# Shaping an antibody Fv against 5-hydroxyisourate hydrolase

The starting design is a 227-residue antibody Fv with no reliably predicted position on its target, 5-hydroxyisourate hydrolase. All structures and binding effects here are computed rather than measured.

Target sequence: MSATLSSHILDTHLGKPAADVAVTLHRVQDNGVATLLAHGTTNSDGRVTPDAWQFDTAIDSTERQLNIGRYTVTFDTQSYFDAQQLTAFYPQVVIDFVVNDASHYHVPLLLSAHGYSTYRGS

Starting design: VH: QVQLVQSGAEVKKPGASVKVSCKASGYTFTEAFIHWVRQAPGQGLEWMGYILPLFDMIKYNEKFKGKATMTSDTSASTAYMELSSLRSDDTAVYYCARSEIFDMLRFDYWGQGTTVTVSS VL: DIVMTQSPSTLSASVGDRVTITCKASQSIEYYLAWYQQKPGKAPKLLISDASTLQSGVPSRFSGSGSGTEFTLTISSLQPDDFATYFCQQTYIGPTTFGQGTKLEIK

Predicted structure:
Amino acid sequence: MSATLSSHILDTHLGKPAADVAVTLHRVQDNGVATLLAHGTTNSDGRVTPDAWQFDTAIDSTERQLNIGRYTVTFDTQSYFDAQQLTAFYPQVVIDFVVNDASHYHVPLLLSAHGYSTYRGS
Amino acid sequence: QVQLVQSGAEVKKPGASVKVSCKASGYTFTEAFIHWVRQAPGQGLEWMGYILPLFDMIKYNEKFKGKATMTSDTSASTAYMELSSLRSDDTAVYYCARSEIFDMLRFDYWGQGTTVTVSS
Amino acid sequence: DIVMTQSPSTLSASVGDRVTITCKASQSIEYYLAWYQQKPGKAPKLLISDASTLQSGVPSRFSGSGSGTEFTLTISSLQPDDFATYFCQQTYIGPTTFGQGTKLEIK
């Protein structure tokens, strides 16, 4: 069984989920080369659920999942701040993480114009 | 089941301080907000601020900056609010309330309240 | 700060009545409104979030509606347990603010 991944964005300034944020997932190879694996968009709840990822169809079907390895998730925060007419100090947020087993991984983002936090959620 | 249990009633003189505790159980303490809400006698509810223990992330309503200090002790699953330089108009019931991280302003569980009475 | 104004301040009603409590916001808060019930000496209890979403364990006789600046809480058939004070809360923008309350009393 492969791992699953979800993400969730809270706008800590507004106290609301951040909807319609584009998110991309890359597999990072041992040589450091990052390969696009999937993309998603946060829903009205600010979530990318495990089944919402759109895997790149050019990738072999056995690789269209979260195998053990290193990944980055990238949040397009530039577009989010632009929509609010705010200056984007964080035009994107990149979170580098490791999948070590077939469990569920939750990589949330707590975001404001001048700071962000992430943690390994459940 | 989720439960918030607050410390008992306090009677204080003007100028003193008081520290109210809020012990949480039934959920992962660090992964939810604890808000503080006051209710003066015969009055409505007034939000004072929050703490998110995971990052010690704290925000005060501007009205209470300098009056209230919010802290937490993760090892005891307990949030605290200290009120300083007490005045008679600080007499109120003080509630703690929980919200989930991604439903930040929905106060789904409340403590029983702590009555603080400030009189000479 | 967004001012939340409830009406009426006090409402007298009998068991079995249909009652409606109104909450007005000083600016549009879209649907970001919650309702709480508070009995004397007790903490508030969340009834409704997002204007109309009933919380688990809350009787179906409670309902909420509205958007923008005007919202209502309706109790379709009043029960003895429903005599309490009700508060609305805007959850649109910080600082979150509450209405002054509506006391529902036995007639």

Binder residues are marked heavy or light, and numbering runs sequentially along each chain.

## 1. Heavy Tyr50→Glu + heavy Ile101→Leu

These positions, in CDR-H2 and CDR-H3, have no dependable contacts to begin with. Does the variant gain or lose affinity? It is predicted to lose affinity. Its placement remains uncertain, so contacts cannot explain why, and the start remains the working design.

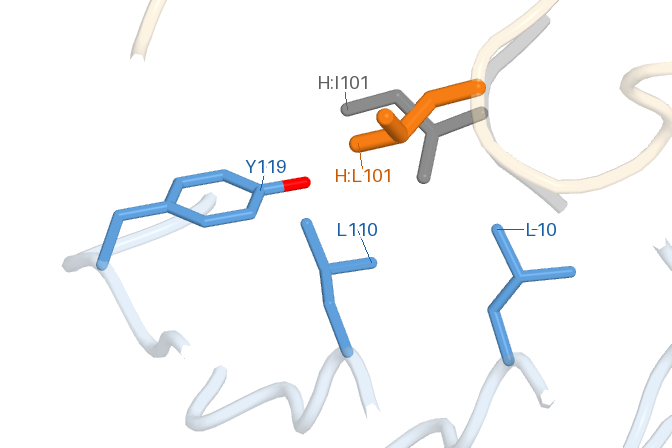
Heavy Ile101→Leu with target Leu10, Leu110 and Tyr119, showing the old side chain in gray, the new in orange and the target in blue. Only one of the repeated predictions is pictured each time, with dashes for its possible hydrogen bonds; the description keeps to bonds found in a majority of the models.

## 2. Heavy Phe102→Val

This CDR-H3 ring likewise has no assignable partners. Does replacing it disrupt association? Yes, predicted association weakens, and phenylalanine stays. Lost hydrophobic surface may matter, but the placement is too uncertain to tell.

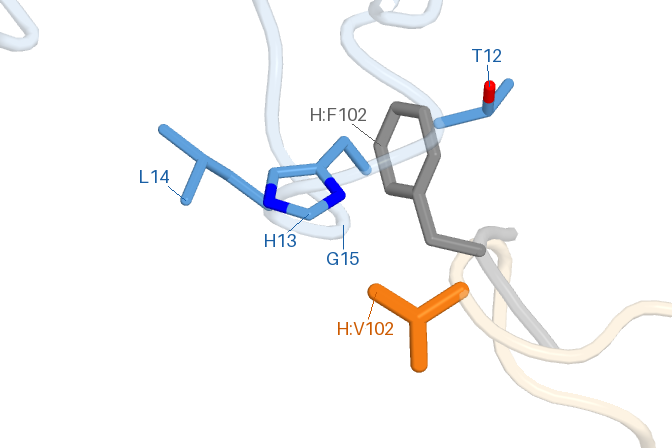
Heavy Phe102→Val with target Thr12, His13, Leu14 and Gly15, the old binder laid onto the new pose.

## 3. Light Gly94→Leu

This CDR-L3 glycine has no established contacts either. Is leucine likely to strengthen binding? Yes, the predicted gain is large, and this becomes the working design.

The Fv now adopts a definite position. Light Leu94 rests against target Leu14 and Gly15 and forms a backbone-to-backbone hydrogen bond with Leu14. Leucine probably both adds nonpolar surface and restrains a flexible loop.

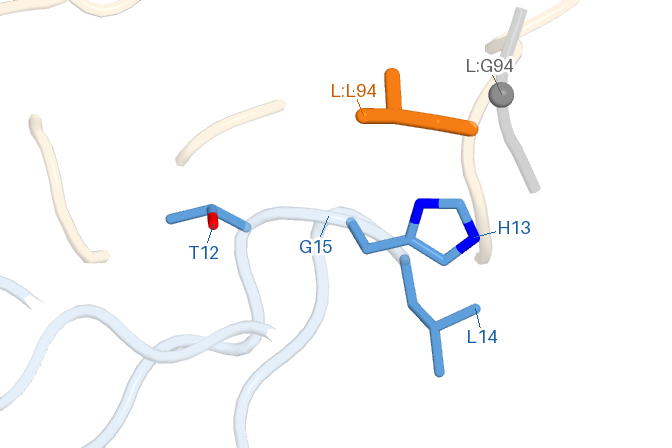
Light Gly94→Leu with target Thr12, His13, Leu14 and Gly15.

## 4. Heavy Met57→Ile

This CDR-H2 methionine lies against target Thr12 and Leu110. Does the variant hold on as well as before? Yes, it is predicted to hold even better, and isoleucine is kept.

Heavy Ile57 only grazes target Leu110 and Ser117, and heavy Phe102 loses target Leu110. However, heavy Lys59 now meets target His13, and light Ile93 meets target Lys16. A shorter side chain may let the Fv settle differently.

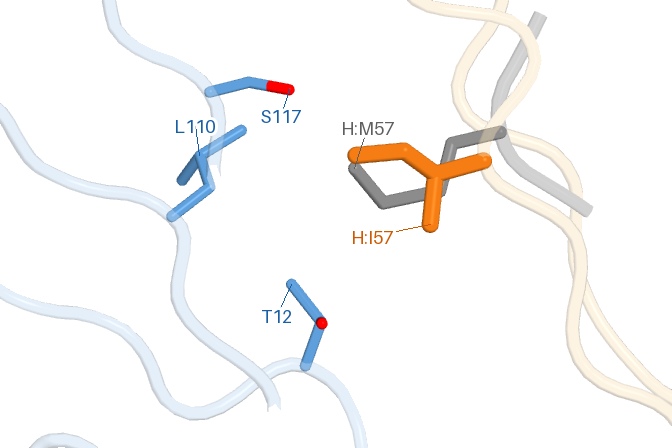
Heavy Met57→Ile with target Thr12, Leu110 and Ser117.

## 5. Heavy Phe33→Met + heavy Ile57→Tyr

Heavy Phe33, in CDR-H1, covers target Leu10, while heavy Ile57 skims target Leu110 and Ser117. Would this pair improve the working design? No, it is a predicted setback and is dropped.

Methionine scarcely reaches Leu10, and tyrosine leans on target Thr12. The contact shifts seen elsewhere in variant 4 reverse, and heavy Ile101 loses target Tyr119. Either substitution could be responsible.

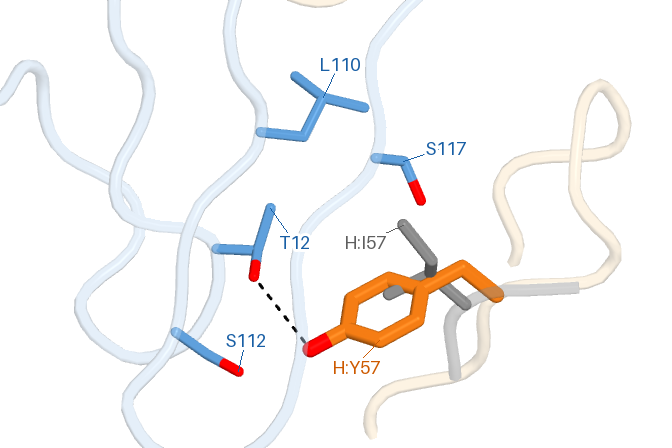
Heavy Ile57→Tyr with target Thr12, Leu110, Ser112 and Ser117.

## 6. Light Ile93→Lys

This CDR-L3 isoleucine sits against target Leu14 and Lys16. What does lysine do to affinity? Predicted affinity decreases, so isoleucine stays. Lysine keeps only a glancing contact with Leu14, and its positive charge may be unwelcome beside Lys16.

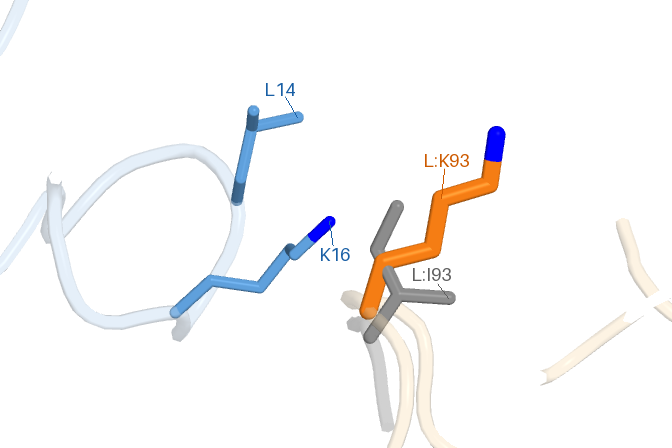
Light Ile93→Lys with target Leu14 and Lys16.

## 7. Heavy Ala32→Phe + heavy Leu54→Met

The CDR-H1 alanine has no lasting target contact, while the CDR-H2 leucine touches target Tyr119. Is affinity lost or gained? The prediction is a gain, and both substitutions join the working design.

Phenylalanine finds no steady partner, methionine keeps Tyr119, and heavy Phe102 regains target Leu110. A flexible methionine may fit the ring better, or the new phenylalanine may brace the loops, but their effects cannot be separated.

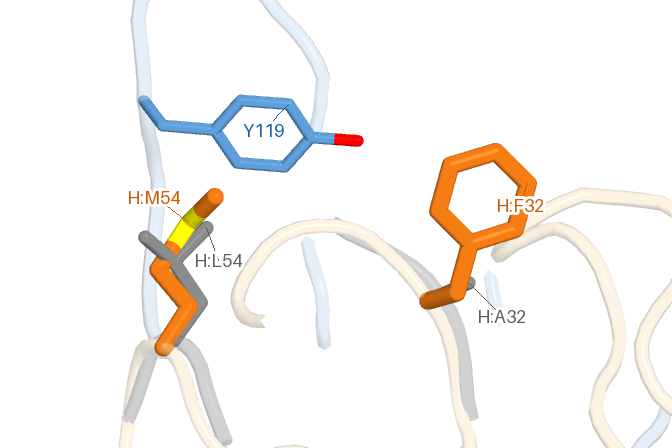
Heavy Ala32→Phe + heavy Leu54→Met with target Tyr119.

## 8. Heavy Met54→Arg

The new methionine rests on target Tyr119. Does arginine disrupt association? Yes, modelled association suffers, and methionine is retained. Arginine still lies against Tyr119, so lost contacts do not explain this. The cost of partly burying a charge might.

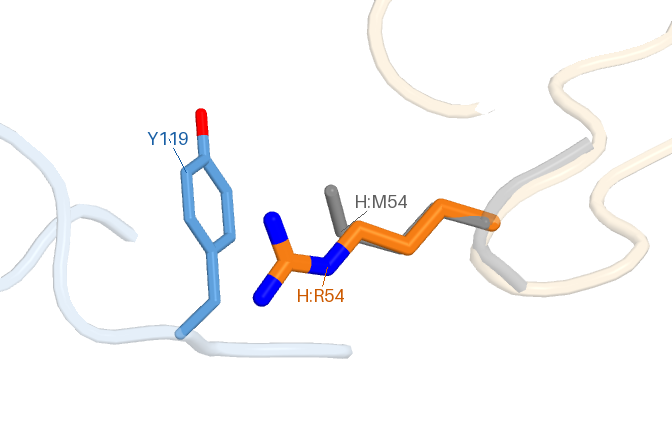
Heavy Met54→Arg with target Tyr119.

## 9. Heavy Thr30→Ala + heavy Asp103→Glu

Neither residue, in CDR-H1 and CDR-H3 respectively, consistently touches the target. Is the pair likely to strengthen binding? No, it is predicted to be about neutral and is not adopted. Neither replacement engages the target, and heavy Phe102 slips off target Leu110 at no evident cost.

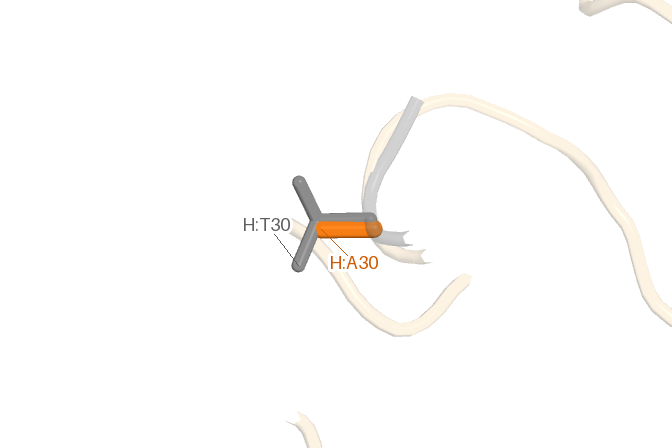
Heavy Thr30→Ala, with no target residue close enough to draw.

## 10. Heavy Phe102→Thr + light Leu94→Val

Heavy Phe102 now nestles among target His8, Ile9, Leu10, Pro108 and Leu110, and light Leu94 holds target Leu14 and Gly15. Does this variant hold on equally well? No, it is predicted to hold far less well and is discarded.

Threonine touches only target His8 and Arg47, while valine keeps the backbone bond but loses Gly15. Heavy Ile57 settles onto target Thr12 and Leu110, and heavy Lys59 no longer lies against target His13. Both substitutions remove hydrophobic surface, and either could contribute.

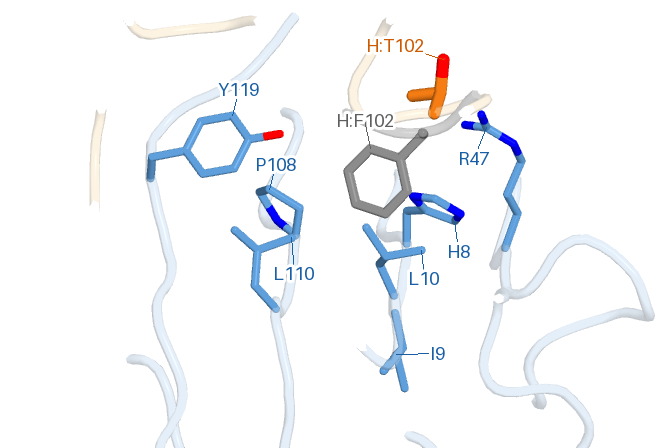
Heavy Phe102→Thr with target His8, Ile9, Leu10, Arg47, Pro108 and Leu110.

## 11. Heavy Glu31→Asp + heavy Asp103→Glu

These acidic CDR-H1 and CDR-H3 residues lack stable target partners. Would exchanging them be an improvement? No, the predicted change is lateral, and the working design stands. Heavy Phe102 again loses target Leu110, but both replacements keep their charge and stay unengaged, which probably explains the tolerance.

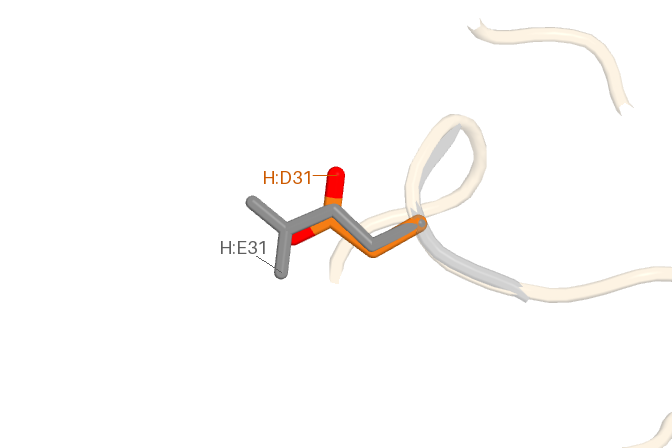
Heavy Glu31→Asp, with no target residue close enough to draw.

## 12. Heavy Phe55→Glu + light Leu94→Val

Heavy Phe55, in CDR-H2, spans target Leu110, Ser117 and Tyr119, and light Leu94 covers target Leu14 and Gly15. How does affinity respond? Computed affinity falls sharply, and neither substitution is kept.

Glutamate retains only Ser117, and valine again gives up Gly15. A carboxylate probably suits the largely nonpolar patch poorly, though valine may share the blame.

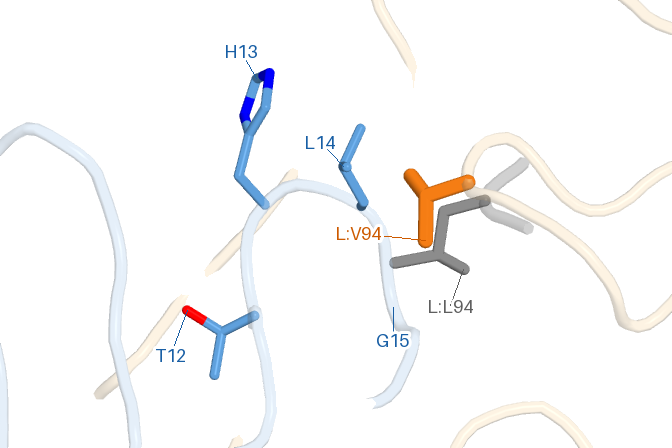
Light Leu94→Val with target Thr12, His13, Leu14 and Gly15.

## 13. Heavy Tyr50→Arg + light Ile93→Arg

Heavy Tyr50 hydrogen-bonds to the backbone of target Thr12, and light Ile93 touches target Leu14 and Lys16. Do two arginines gain or lose affinity? A large loss is predicted, and both are rejected.

The Fv can no longer be placed reliably. Charge near Lys16 may hurt, echoing variant 6, but removing the tyrosine could matter as much.

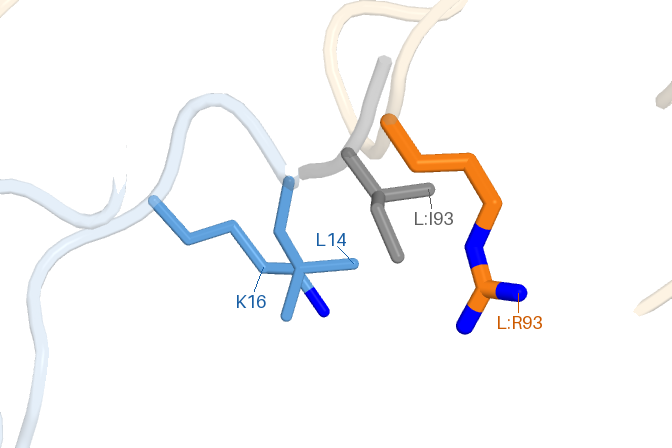
Light Ile93→Arg with target Leu14 and Lys16.

## 14. Heavy Thr30→Ala

This threonine makes no persistent target contact. Does alanine alone disrupt association? No, predicted association is essentially unaffected, and threonine stays. Alanine also finds no partner, suggesting that this position contributes little.

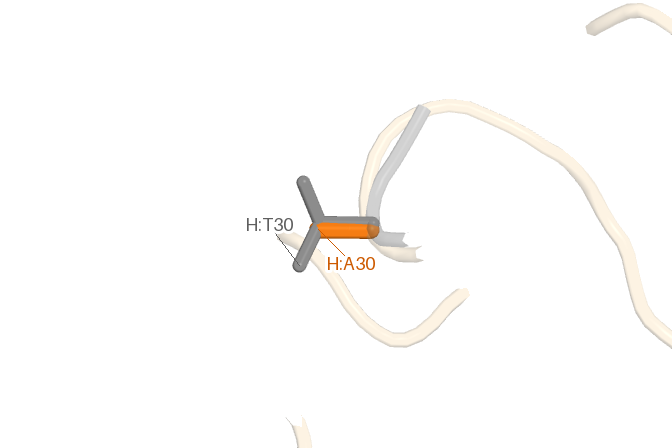
Heavy Thr30→Ala, with no target residue near enough to show.

## 15. Heavy Phe55→Tyr

This ring lies across target Leu110, Ser117 and Tyr119. Is adding a hydroxyl likely to strengthen binding? No, predicted binding is much weaker, so phenylalanine remains.

Tyrosine keeps those partners and even hydrogen-bonds to the backbone of target Thr118. Heavy Phe102 loses target Leu110, but that also happens in neutral variants, so the contacts do not explain the drop. Accommodating the hydroxyl may cost more than its bond repays.

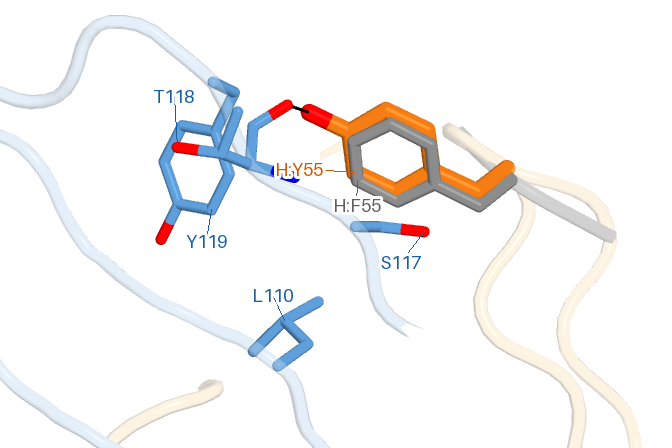
Heavy Phe55→Tyr with target Leu110, Ser117, Thr118 and Tyr119.

## 16. Heavy Met104→Tyr

This CDR-H3 methionine fits against target Leu10 and Gly15. Does the variant hold on as well as before? No, its predicted hold is far weaker, and methionine stays. No dependable binding position remains, perhaps because a broad, rigid ring cannot fit where methionine bends.

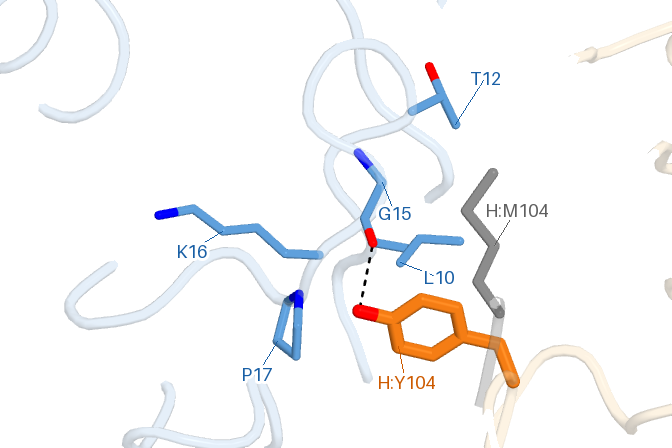
Heavy Met104→Tyr with target Leu10, Thr12, Gly15, Lys16 and Pro17.

## What this target wants

The best design overall is variant 7, carrying light Gly94→Leu + heavy Met57→Ile + heavy Ala32→Phe + heavy Leu54→Met. It has a confidently modelled interface and is predicted to bind far better than the start.

Final design: VH: QVQLVQSGAEVKKPGASVKVSCKASGYTFTEFFIHWVRQAPGQGLEWMGYILPMFDIIKYNEKFKGKATMTSDTSASTAYMELSSLRSDDTAVYYCARSEIFDMLRFDYWGQGTTVTVSS VL: DIVMTQSPSTLSASVGDRVTITCKASQSIEYYLAWYQQKPGKAPKLLISDASTLQSGVPSRFSGSGSGTEFTLTISSLQPDDFATYFCQQTYILPTTFGQGTKLEIK

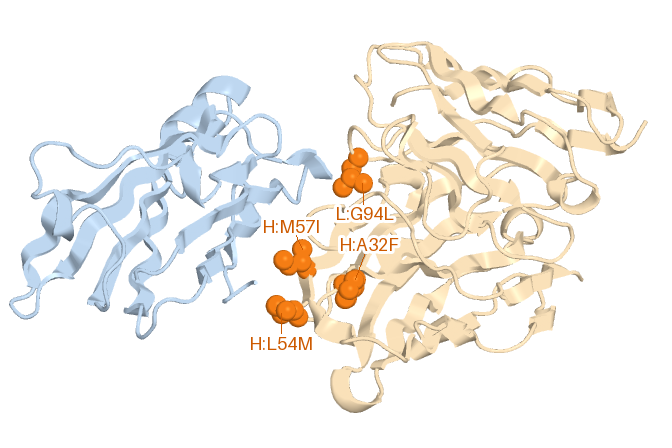
The whole final complex, with the target pale blue, the binder pale orange and side chains that differ from the start as orange spheres.

The predictions favor a mostly hydrophobic interface. Around target Leu14, Gly15 and Lys16, they favor aliphatic side chains at light 93 and 94, beside light Tyr92. Target Leu10 is covered by aromatic heavy Phe33 and Phe102 and flexible heavy Met104. Target Tyr119 is met by nonpolar heavy Met54, Phe55 and Ile101. Hydrogen bonds link heavy Tyr50 to target Thr12, heavy Lys59 to target His13, and light Leu94 to target Leu14.

Isoleucine is favored over methionine at heavy 57 despite its lighter touch, while the changes tried at heavy 30, 31 and 103 matter little. The predictions argue against positive charge at light 93 or heavy 54, glycine at light 94, polar groups at heavy 55, a smaller residue at heavy 102 and tyrosine at heavy 104.